# Designing a minibinder against the Thalassospira protein DEF21_11610

The target is the UPF0178 protein DEF21_11610 from Thalassospira.

Target sequence: MSEKTEKTRPRLFVDADACPVKAECERVAERHRIEMIVVSNGGIRPSRNPLIRNVIVPPEPDAADDWIAENAHAGDVIVTSDIPLASRGLEIGARVLKANGQEFTEANIGNALAGREIAAHMREVTGEQGRNAAFTQKDRSKFSSALEVMMQTALRG

Starting minibinder sequence: QHLTKEDLKYATMFYMMLRALFKEAKKRRGEDEDADAEFVELFENQEFVSNFLGLIQAYKAGDMLRTMYYFMKLYKAIQ

This is the structural model for those sequences.
């Protein structure tokens, strides 16, 4: 073992406004003793858990995105489905994970946008309302597993 | 990255073909409840979308080998 075992511990950033997996994030953060930063415009009760930090931003457009992008560092993990924030996170060297357990990457972020465009177009063409399955325990487990692997990788790095 | 009107025309064609095949596969397994919603969810998968876009572009270019390649990848994914 040469020397320093850790440069900078990863942190977990959650955009709270549409995050169905906040509890899963909290559990992974607690398991690994990782700071979790929950950003919102004020609708979140402060946690008594010292690992969980609530950050309140103004109710302006993009305030949460701007704060996360200005405060995250390389090696941090951001949980979001927002493509502009994902793109900024990737530029910083952070990793970005969606609630469905899939990671945004430079190589696939254009595909994520295209997939949404195709699905929306097909709803218009067919007249069918998309019946999205409810966010299930299986979905939560998939996310938890992906975040766990991502955190373990970040902690080794 | 914008899909053109021509892209969306072919997207509609391939979407409907693949959905029909997906529903047939689900029917063979007795699992066809909610098949339409499950099929739409595939478009949240980045690899699936990458192959779907590849199919459209290969088809437009008249590249039969690449068209077959992408179709087979998508067909395998929906079985």
């Amino acid at each position: 073992m040469s020397e320093k075992t850790e440069k900078t511990r990863p942190r977990l950033f959650v955009d709270a406004d549409a995050c169905p997996v906040k509890a899963e994030c909290e559990r992974v953060a607690e398991r690994h003793r990782i700071e979790m930063i929950v950003v919102s415009n004020g609708g979140i009760r402060p946690s008594r858990n010292p690992l969980i930090r609530n950050v309140i931003v103004p109710p302006e457009p993009d305030a949460a995105d701007d704060w996360i992008a200005e405060n995250a560092h390389a090696g941090d993990v951001i949980v979001t489905s927002d493509i502009p924030l994902a793109s900024r996170g990737l530029e910083i060297g952070a990793r970005v994970l969606k609630a469905n357990g899939q990671e945004f990457t430079e190589a696939n972020i254009g595909n994520a946008l295209a997939g949404r465009e195709i699905a929306a177009h097909m709803r218009e063409v067919t007249g069918e309302q998309g019946r999205n399955a409810a966010f299930t325990q299986k979905d939560r487990s998939k996310f938890s597993s992906a975040l766990e692997v991502m955190m373990q990788t970040a902690l080794r790095g | 990255q914008h899909l053109t009107k021509e892209d969306l025309k072919y997207a509609t064609m391939f979407y409907m073909m693949l959905r029909a095949l997906f529903k047939e596969a689900k029917k063979r397994r007795g699992e066809d409840e909610d098949a339409d919603a499950e099929f739409v969810e595939l478009f949240e998968n980045q690899e699936f979308v990458s192959n779907f876009l590849g199919l459209i572009q290969a088809y437009k270019a008249g590249d039969m080998l690449r068209t077959m390649y992408y179709f087979m990848k998508l067909y395998k994914a929906i079985q």

All the structures and binding changes here come from a computational model, and none is measured.

1. Q: What is the call on changing the binder's Leu3 to Tyr and Thr12 to Tyr together: keep, cut, or indifferent? A: Cut; predicted binding is far worse. In the starting design, our first template, Leu3 sits in a loop against the target's Glu117 and Ile118. Thr12, in helix 1, hydrogen bonds to the target's His121 and touches its Met122. With both tyrosines, the model cannot place the binder reliably. The rings may be too bulky, but this variant alone cannot divide the blame.

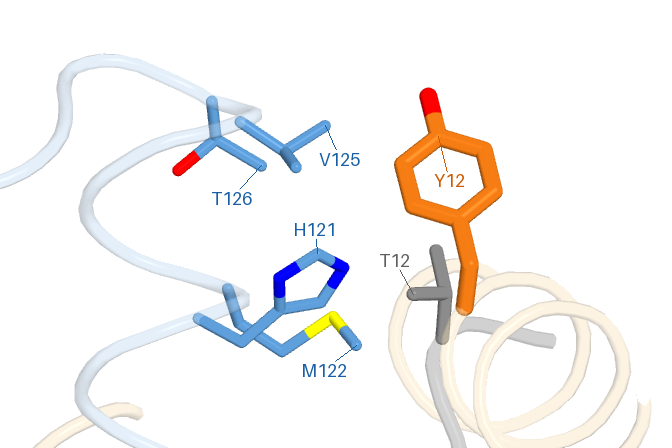
Thr12 to Tyr, with the old side chain in gray, the new one in orange, and the target's His121, Met122, Val125 and Thr126 in blue. Only one of the repeated predictions is pictured each time, with dashes for its possible hydrogen bonds; the description keeps to bonds found in a majority of the models.

2. Q: Does His2 to Glu, in the binder's opening loop, improve complementarity with the target? A: No, predicted binding is about the same. Either side chain only grazes the target's Glu117, which may be why a new negative charge near that acid costs so little. The template keeps His2.

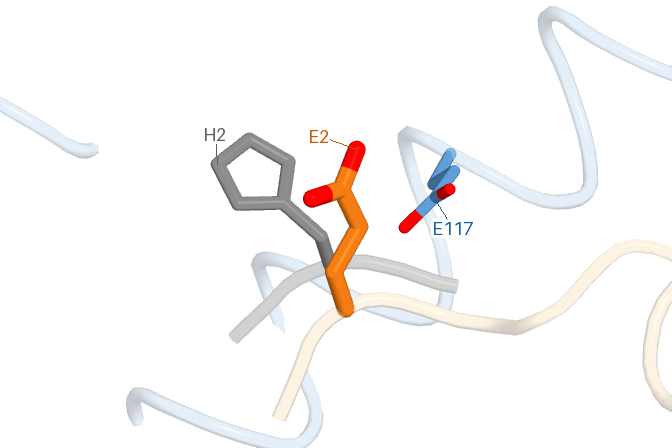
His2 to Glu, shown with the target's Glu117.

3. Q: Does the binder substitution Leu3 to Tyr, on its own, leave binding unchanged? A: No, predicted binding goes down. Leucine lies against the target's Glu117 and Ile118, whereas the tyrosine variant has no dependable bound structure to inspect. This substitution is harmful without any change at position 12, perhaps because the site suits a smaller hydrophobic side chain. Leu3 stays.

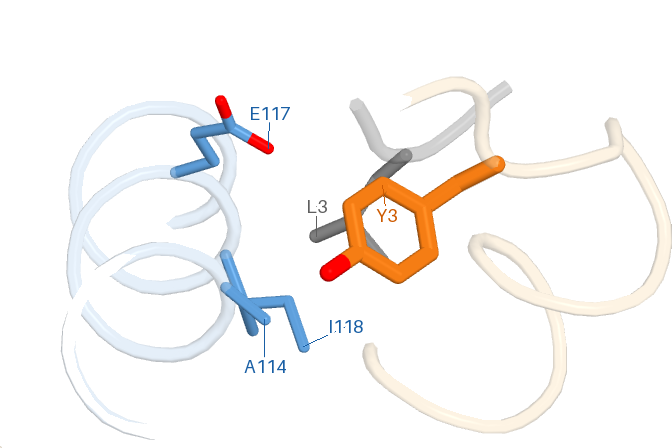
Leu3 to Tyr, shown with the target's Ala114, Glu117 and Ile118.

4. Q: My colleague thinks the Thr12 to Trp variant binds more poorly than the template. Is that true? A: Yes, according to the prediction. Tryptophan still touches the target's Met122, but threonine's hydrogen bond to the target's His121 is gone. A small polar side chain seems to suit this spot better than a large ring, which also fits the double tyrosine variant. Thr12 stays.

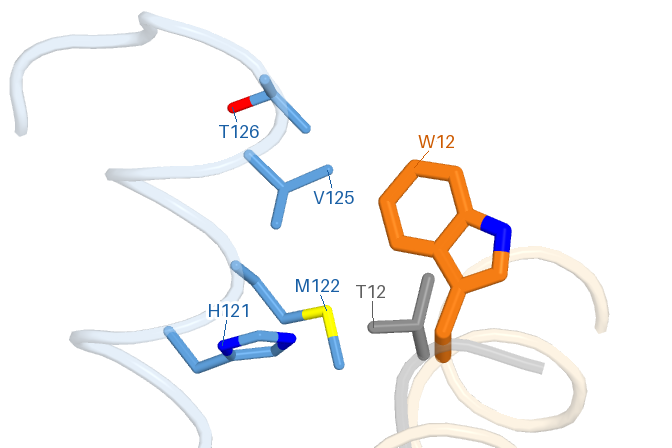
Thr12 to Trp, shown with the target's His121, Met122, Val125 and Thr126.

5. Q: Does Leu8 to Thr, in the binder's helix 1, improve binding? A: No, it makes predicted binding worse. Both residues touch the target's His121, but threonine offers less hydrophobic surface, a plausible cause of the drop. The binder's Leu3 also loses contact with the target's Glu117. New contacts do not make up the difference: the binder's His2 hydrogen bonds to that glutamate, and its Met16 reaches the target's Thr126. The template is unchanged.

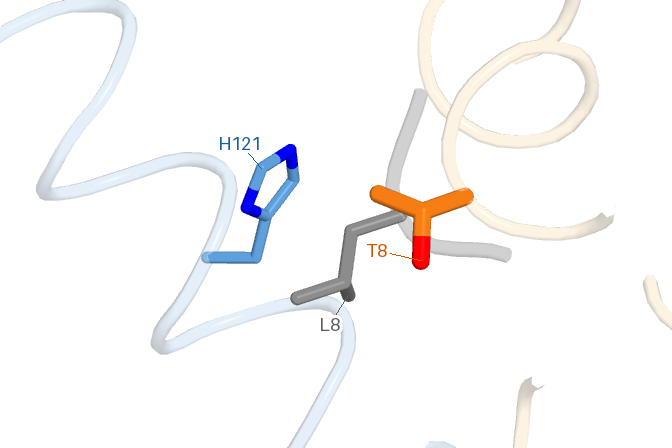
Leu8 to Thr, shown with the target's His121.

6. Q: Keep, cut, or indifferent on the binder's Leu3 to Asp? A: Cut; modelled binding worsens. Aspartate gives up leucine's contacts with the target's Glu117 and Ile118 and finds no lasting partner. A short acid is probably a poor match for another acid and a hydrophobic side chain. The variant falls behind even though the binder's Asp34 gains a salt bridge to the target's Arg131.

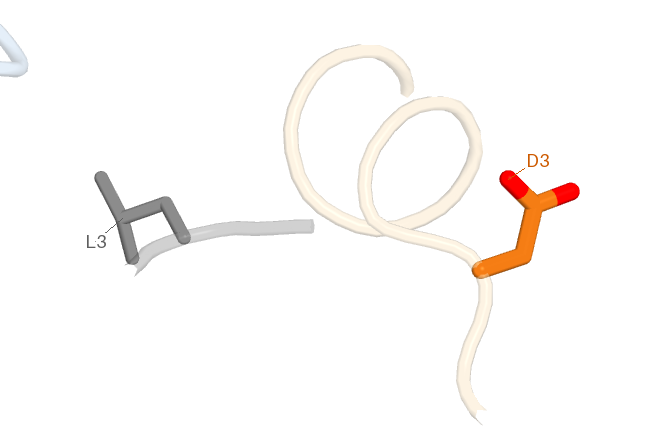
Leu3 to Asp, with the old binder overlaid on the new pose and no target residue near enough to draw.

7. Q: Does Glu44 to Phe, in the binder's helix 2, make for a better fit with the target? A: No, computed binding is essentially level. In this template, glutamate only brushes the target's Lys98, Asn100 and Gln102. Phenylalanine instead rests against the target's Arg116 and Ala119, but the added contact brings no clear benefit. Glu44 stays.

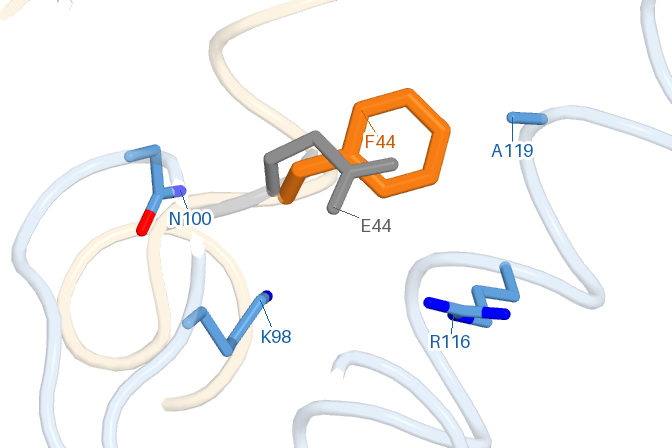
Glu44 to Phe, shown with the target's Lys98, Asn100, Arg116 and Ala119.

8. Q: Does Glu41 to Asp, in the same binder helix, leave binding unchanged? A: Yes, predicted binding is about the same. The shorter acid trades contact with the target's Ala133 for contact with its Gly130 and a hydrogen bond to the backbone of its Arg131. The binder's Ala37 and Val40 also gain contacts along this target loop. The two arrangements appear roughly equivalent, and Glu41 stays.

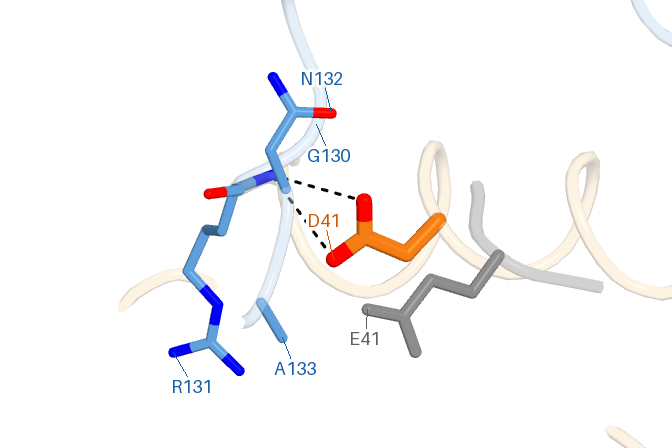
Glu41 to Asp, shown with the target's Gly130, Arg131, Asn132 and Ala133.

9. Q: A colleague expects Val49 to Tyr, in the binder's helix 3, to weaken binding. Do you agree? A: Yes, and the predicted loss is large. Valine nestles against the target's Asn111, Ala114 and Gly115, while the tyrosine variant yields no trustworthy pose. Alanine and glycine let a neighbouring helix approach closely, so there is probably no room for a large ring. Val49 stays.

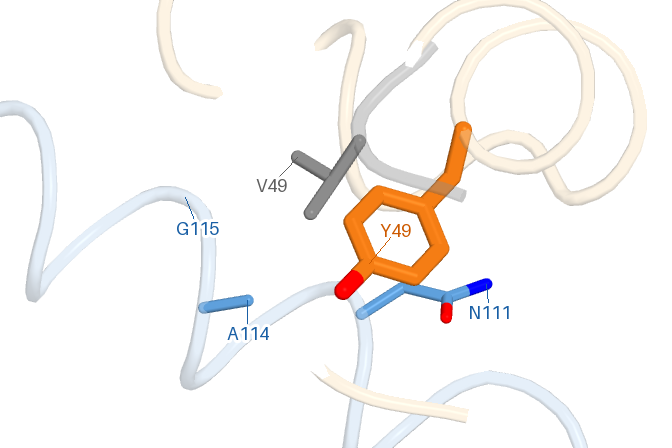
Val49 to Tyr, shown with the target's Asn111, Ala114 and Gly115.

10. Q: Does Val40 to Glu, in the binder's helix 2, improve binding? A: Yes, predicted binding improves greatly. Valine hardly reaches the target's Ala119. The longer glutamate lies against that alanine and forms a salt bridge with the target's Arg123. One turn along, the binder's Glu44 gains a salt bridge to the target's Arg116 and a backbone hydrogen bond with its Asn100. Pairing two acids with two arginines likely explains much of the gain. This variant becomes the template.

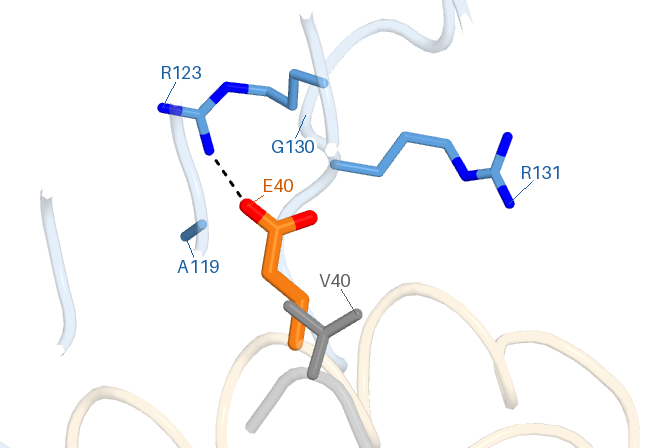
Val40 to Glu, shown with the target's Ala119, Arg123, Gly130 and Arg131.

11. Q: What is the call on the binder's Leu8 to Phe together with Leu74 to Gly: keep, cut, or indifferent? A: Keep; predicted binding improves. Where Leu8 touches the target's His121, Phe8 spreads across its Glu117, Ile118 and His121. Nearby, the binder's Leu3 shifts from the target's Glu117 to its Ala114. Binder position 74, in helix 4, has no stable target contact before or after. The broader ring is the more obvious explanation, but neither substitution is tested alone, so the credit stays open. Both enter the template.

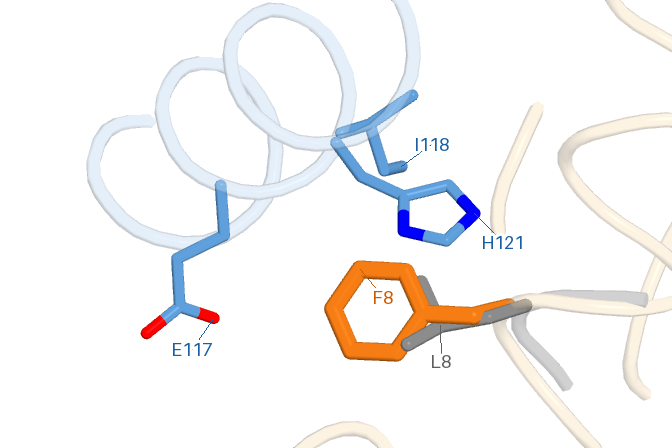
Leu8 to Phe, shown with the target's Glu117, Ile118 and His121.

12. Q: Does Ala37 to Phe, in the binder's helix 2, improve complementarity? A: No, modelled binding is far worse. Alanine tucks against the target's Arg131 and Ala133, whereas phenylalanine makes no consistent contact. The binder's Phe39 now meets the target's Ala119, Met122 and Arg123, while the binder's Met16, Glu40 and Glu44 each lose a contact. This suggests that the ring does not fit and the binder resettles to accommodate it. Ala37 stays.

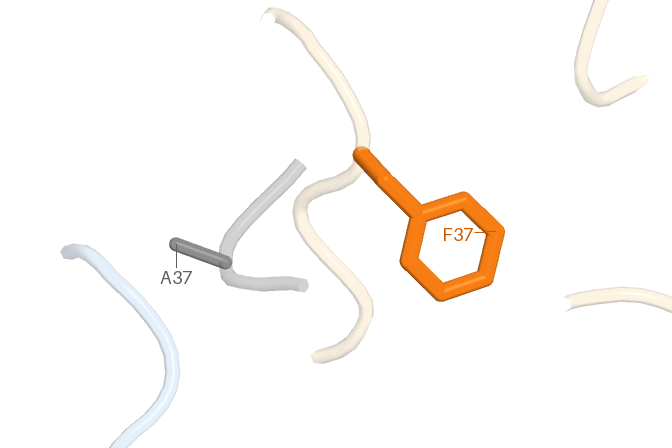
Ala37 to Phe, with the old binder overlaid on the new pose and no target residue near enough to draw.

13. Q: Does Glu47 to Asp, in the binder's helix 3, leave binding where it is? A: Yes, predicted binding hardly moves. Both acids only skim the target's Gln102, so shortening the side chain while keeping its charge probably changes little that the target encounters. The template keeps Glu47.

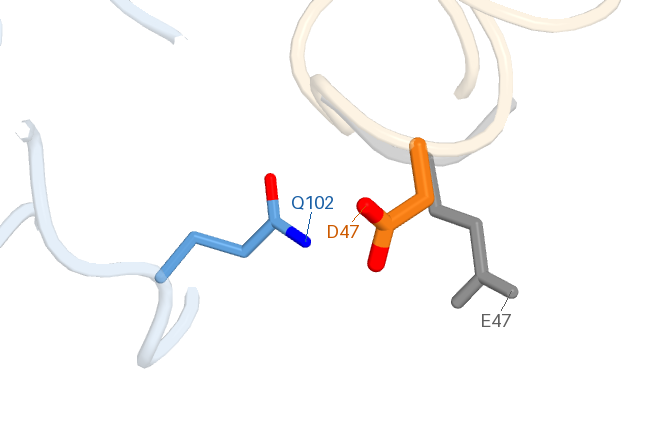
Glu47 to Asp, shown with the target's Gln102.

14. Q: My colleague suspects that Gln46 to Asn, also in the binder's helix 3, weakens binding. What is your view? A: No, the variant is predicted to bind more strongly. Glutamine touches the target's Gln102, Asn108 and Ala112 and has a backbone hydrogen bond with the first of these. Asparagine lets go of the latter two but keeps its hold on the target's Gln102, adding another hydrogen bond there and one to the backbone of the target's Glu103. The shorter amide seems better placed for this loop. The binder's Ala11 and Leu53 also gain contacts with the target's Ile118 and Asn111, respectively. Asn46 joins the template.

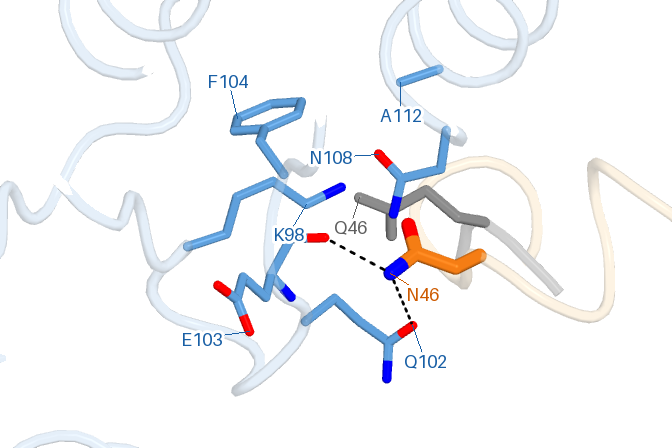
Gln46 to Asn, shown with the target's Lys98, Gln102, Glu103, Phe104, Asn108 and Ala112.

15. Q: Does Met16 to Ile, in the binder's helix 1, improve binding? A: No, it is roughly neutral in the model. Both side chains lean on the target's Met122, which seems to accept either a flexible or a branched hydrophobic partner. Met16 stays.

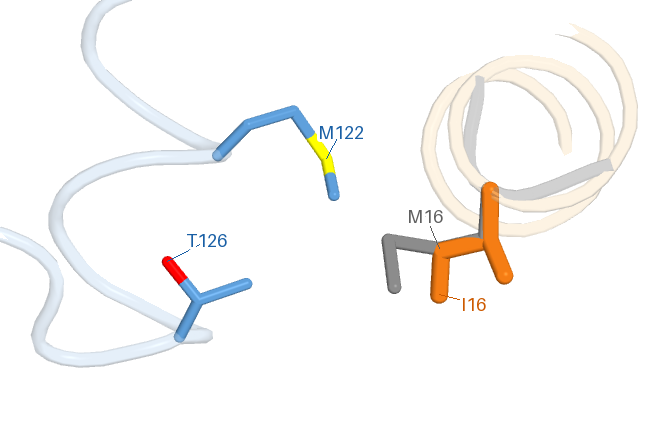
Met16 to Ile, shown with the target's Met122 and Thr126.

16. Q: Keep, cut, or indifferent on Phe43 to Tyr, in the binder's helix 2? A: Indifferent; predicted binding is flat. Either ring sits against the target's Ile118, and the added hydroxyl picks up no hydrogen bond to the target. The template keeps Phe43.

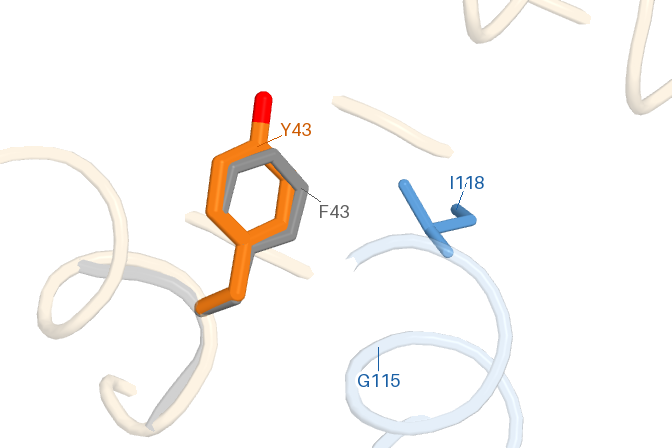
Phe43 to Tyr, shown with the target's Gly115 and Ile118.

17. Q: Does the binder's Glu44 to Val improve the match with the target? A: No, predicted binding falls sharply. In this template, Glu44 forms salt bridges with the target's Lys98 and Arg116, plus backbone hydrogen bonds with its Lys98 and Asn100. Valine only brushes the target's Lys98 and Gln102, and the binder's Asn46 loses its hydrogen bonds to that glutamine. Phenylalanine is tolerated here in variant 7, but that template lacks Glu40 and its Glu44 has no salt bridges to lose. The acid seems to matter once it is engaged, although the two replacements also differ in shape. Glu44 stays.

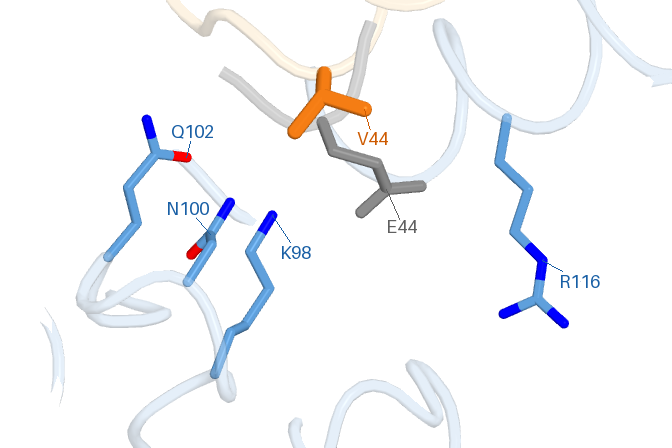
Glu44 to Val, shown with the target's Lys98, Asn100, Gln102 and Arg116.

The best design overall is variant 14, which carries Leu8 to Phe, Val40 to Glu, Gln46 to Asn and Leu74 to Gly. It is predicted to bind far better than the starting design, and its interface is modelled with confidence.

Final minibinder sequence: QHLTKEDFKYATMFYMMLRALFKEAKKRRGEDEDADAEFEELFENNEFVSNFLGLIQAYKAGDMLRTMYYFMKGYKAIQ

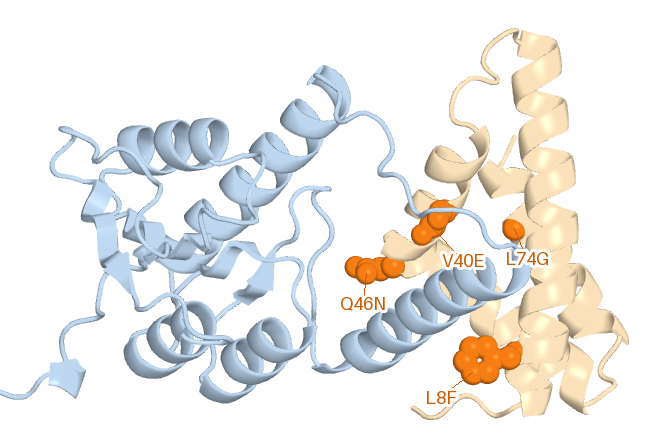
The whole final complex, with the target in pale blue, the binder in pale orange, and the side chains that differ from the start as orange spheres.

So what does this target want from a binder? Along the target helix from Asn111 to Met122, the predictions favor hydrophobic side chains sized to their sites. On the binder, that means leucine at position 3, a compact valine at 49, and a sizeable hydrophobic residue at 8, where phenylalanine is tested only alongside Gly74. The binder's Phe43 and Phe52 help cover the target's Ile118, and its Thr12 supplies a hydrogen bond to the target's His121. There is some latitude, as binder position 43 also accepts tyrosine and position 16 accepts isoleucine.

Beside that patch, the predictions favor well-placed polar groups. Glutamates at binder positions 40 and 44 pair with the target's Arg123, Arg116 and Lys98, and introducing Glu40 gives the largest predicted gain. At binder position 46, a short amide suits the target's loop at Gln102 and Glu103.

The predictions argue against large rings at binder positions 3, 12, 37 and 49, aspartate at 3, threonine at 8, and giving up the acid at 44 once its salt bridges have formed.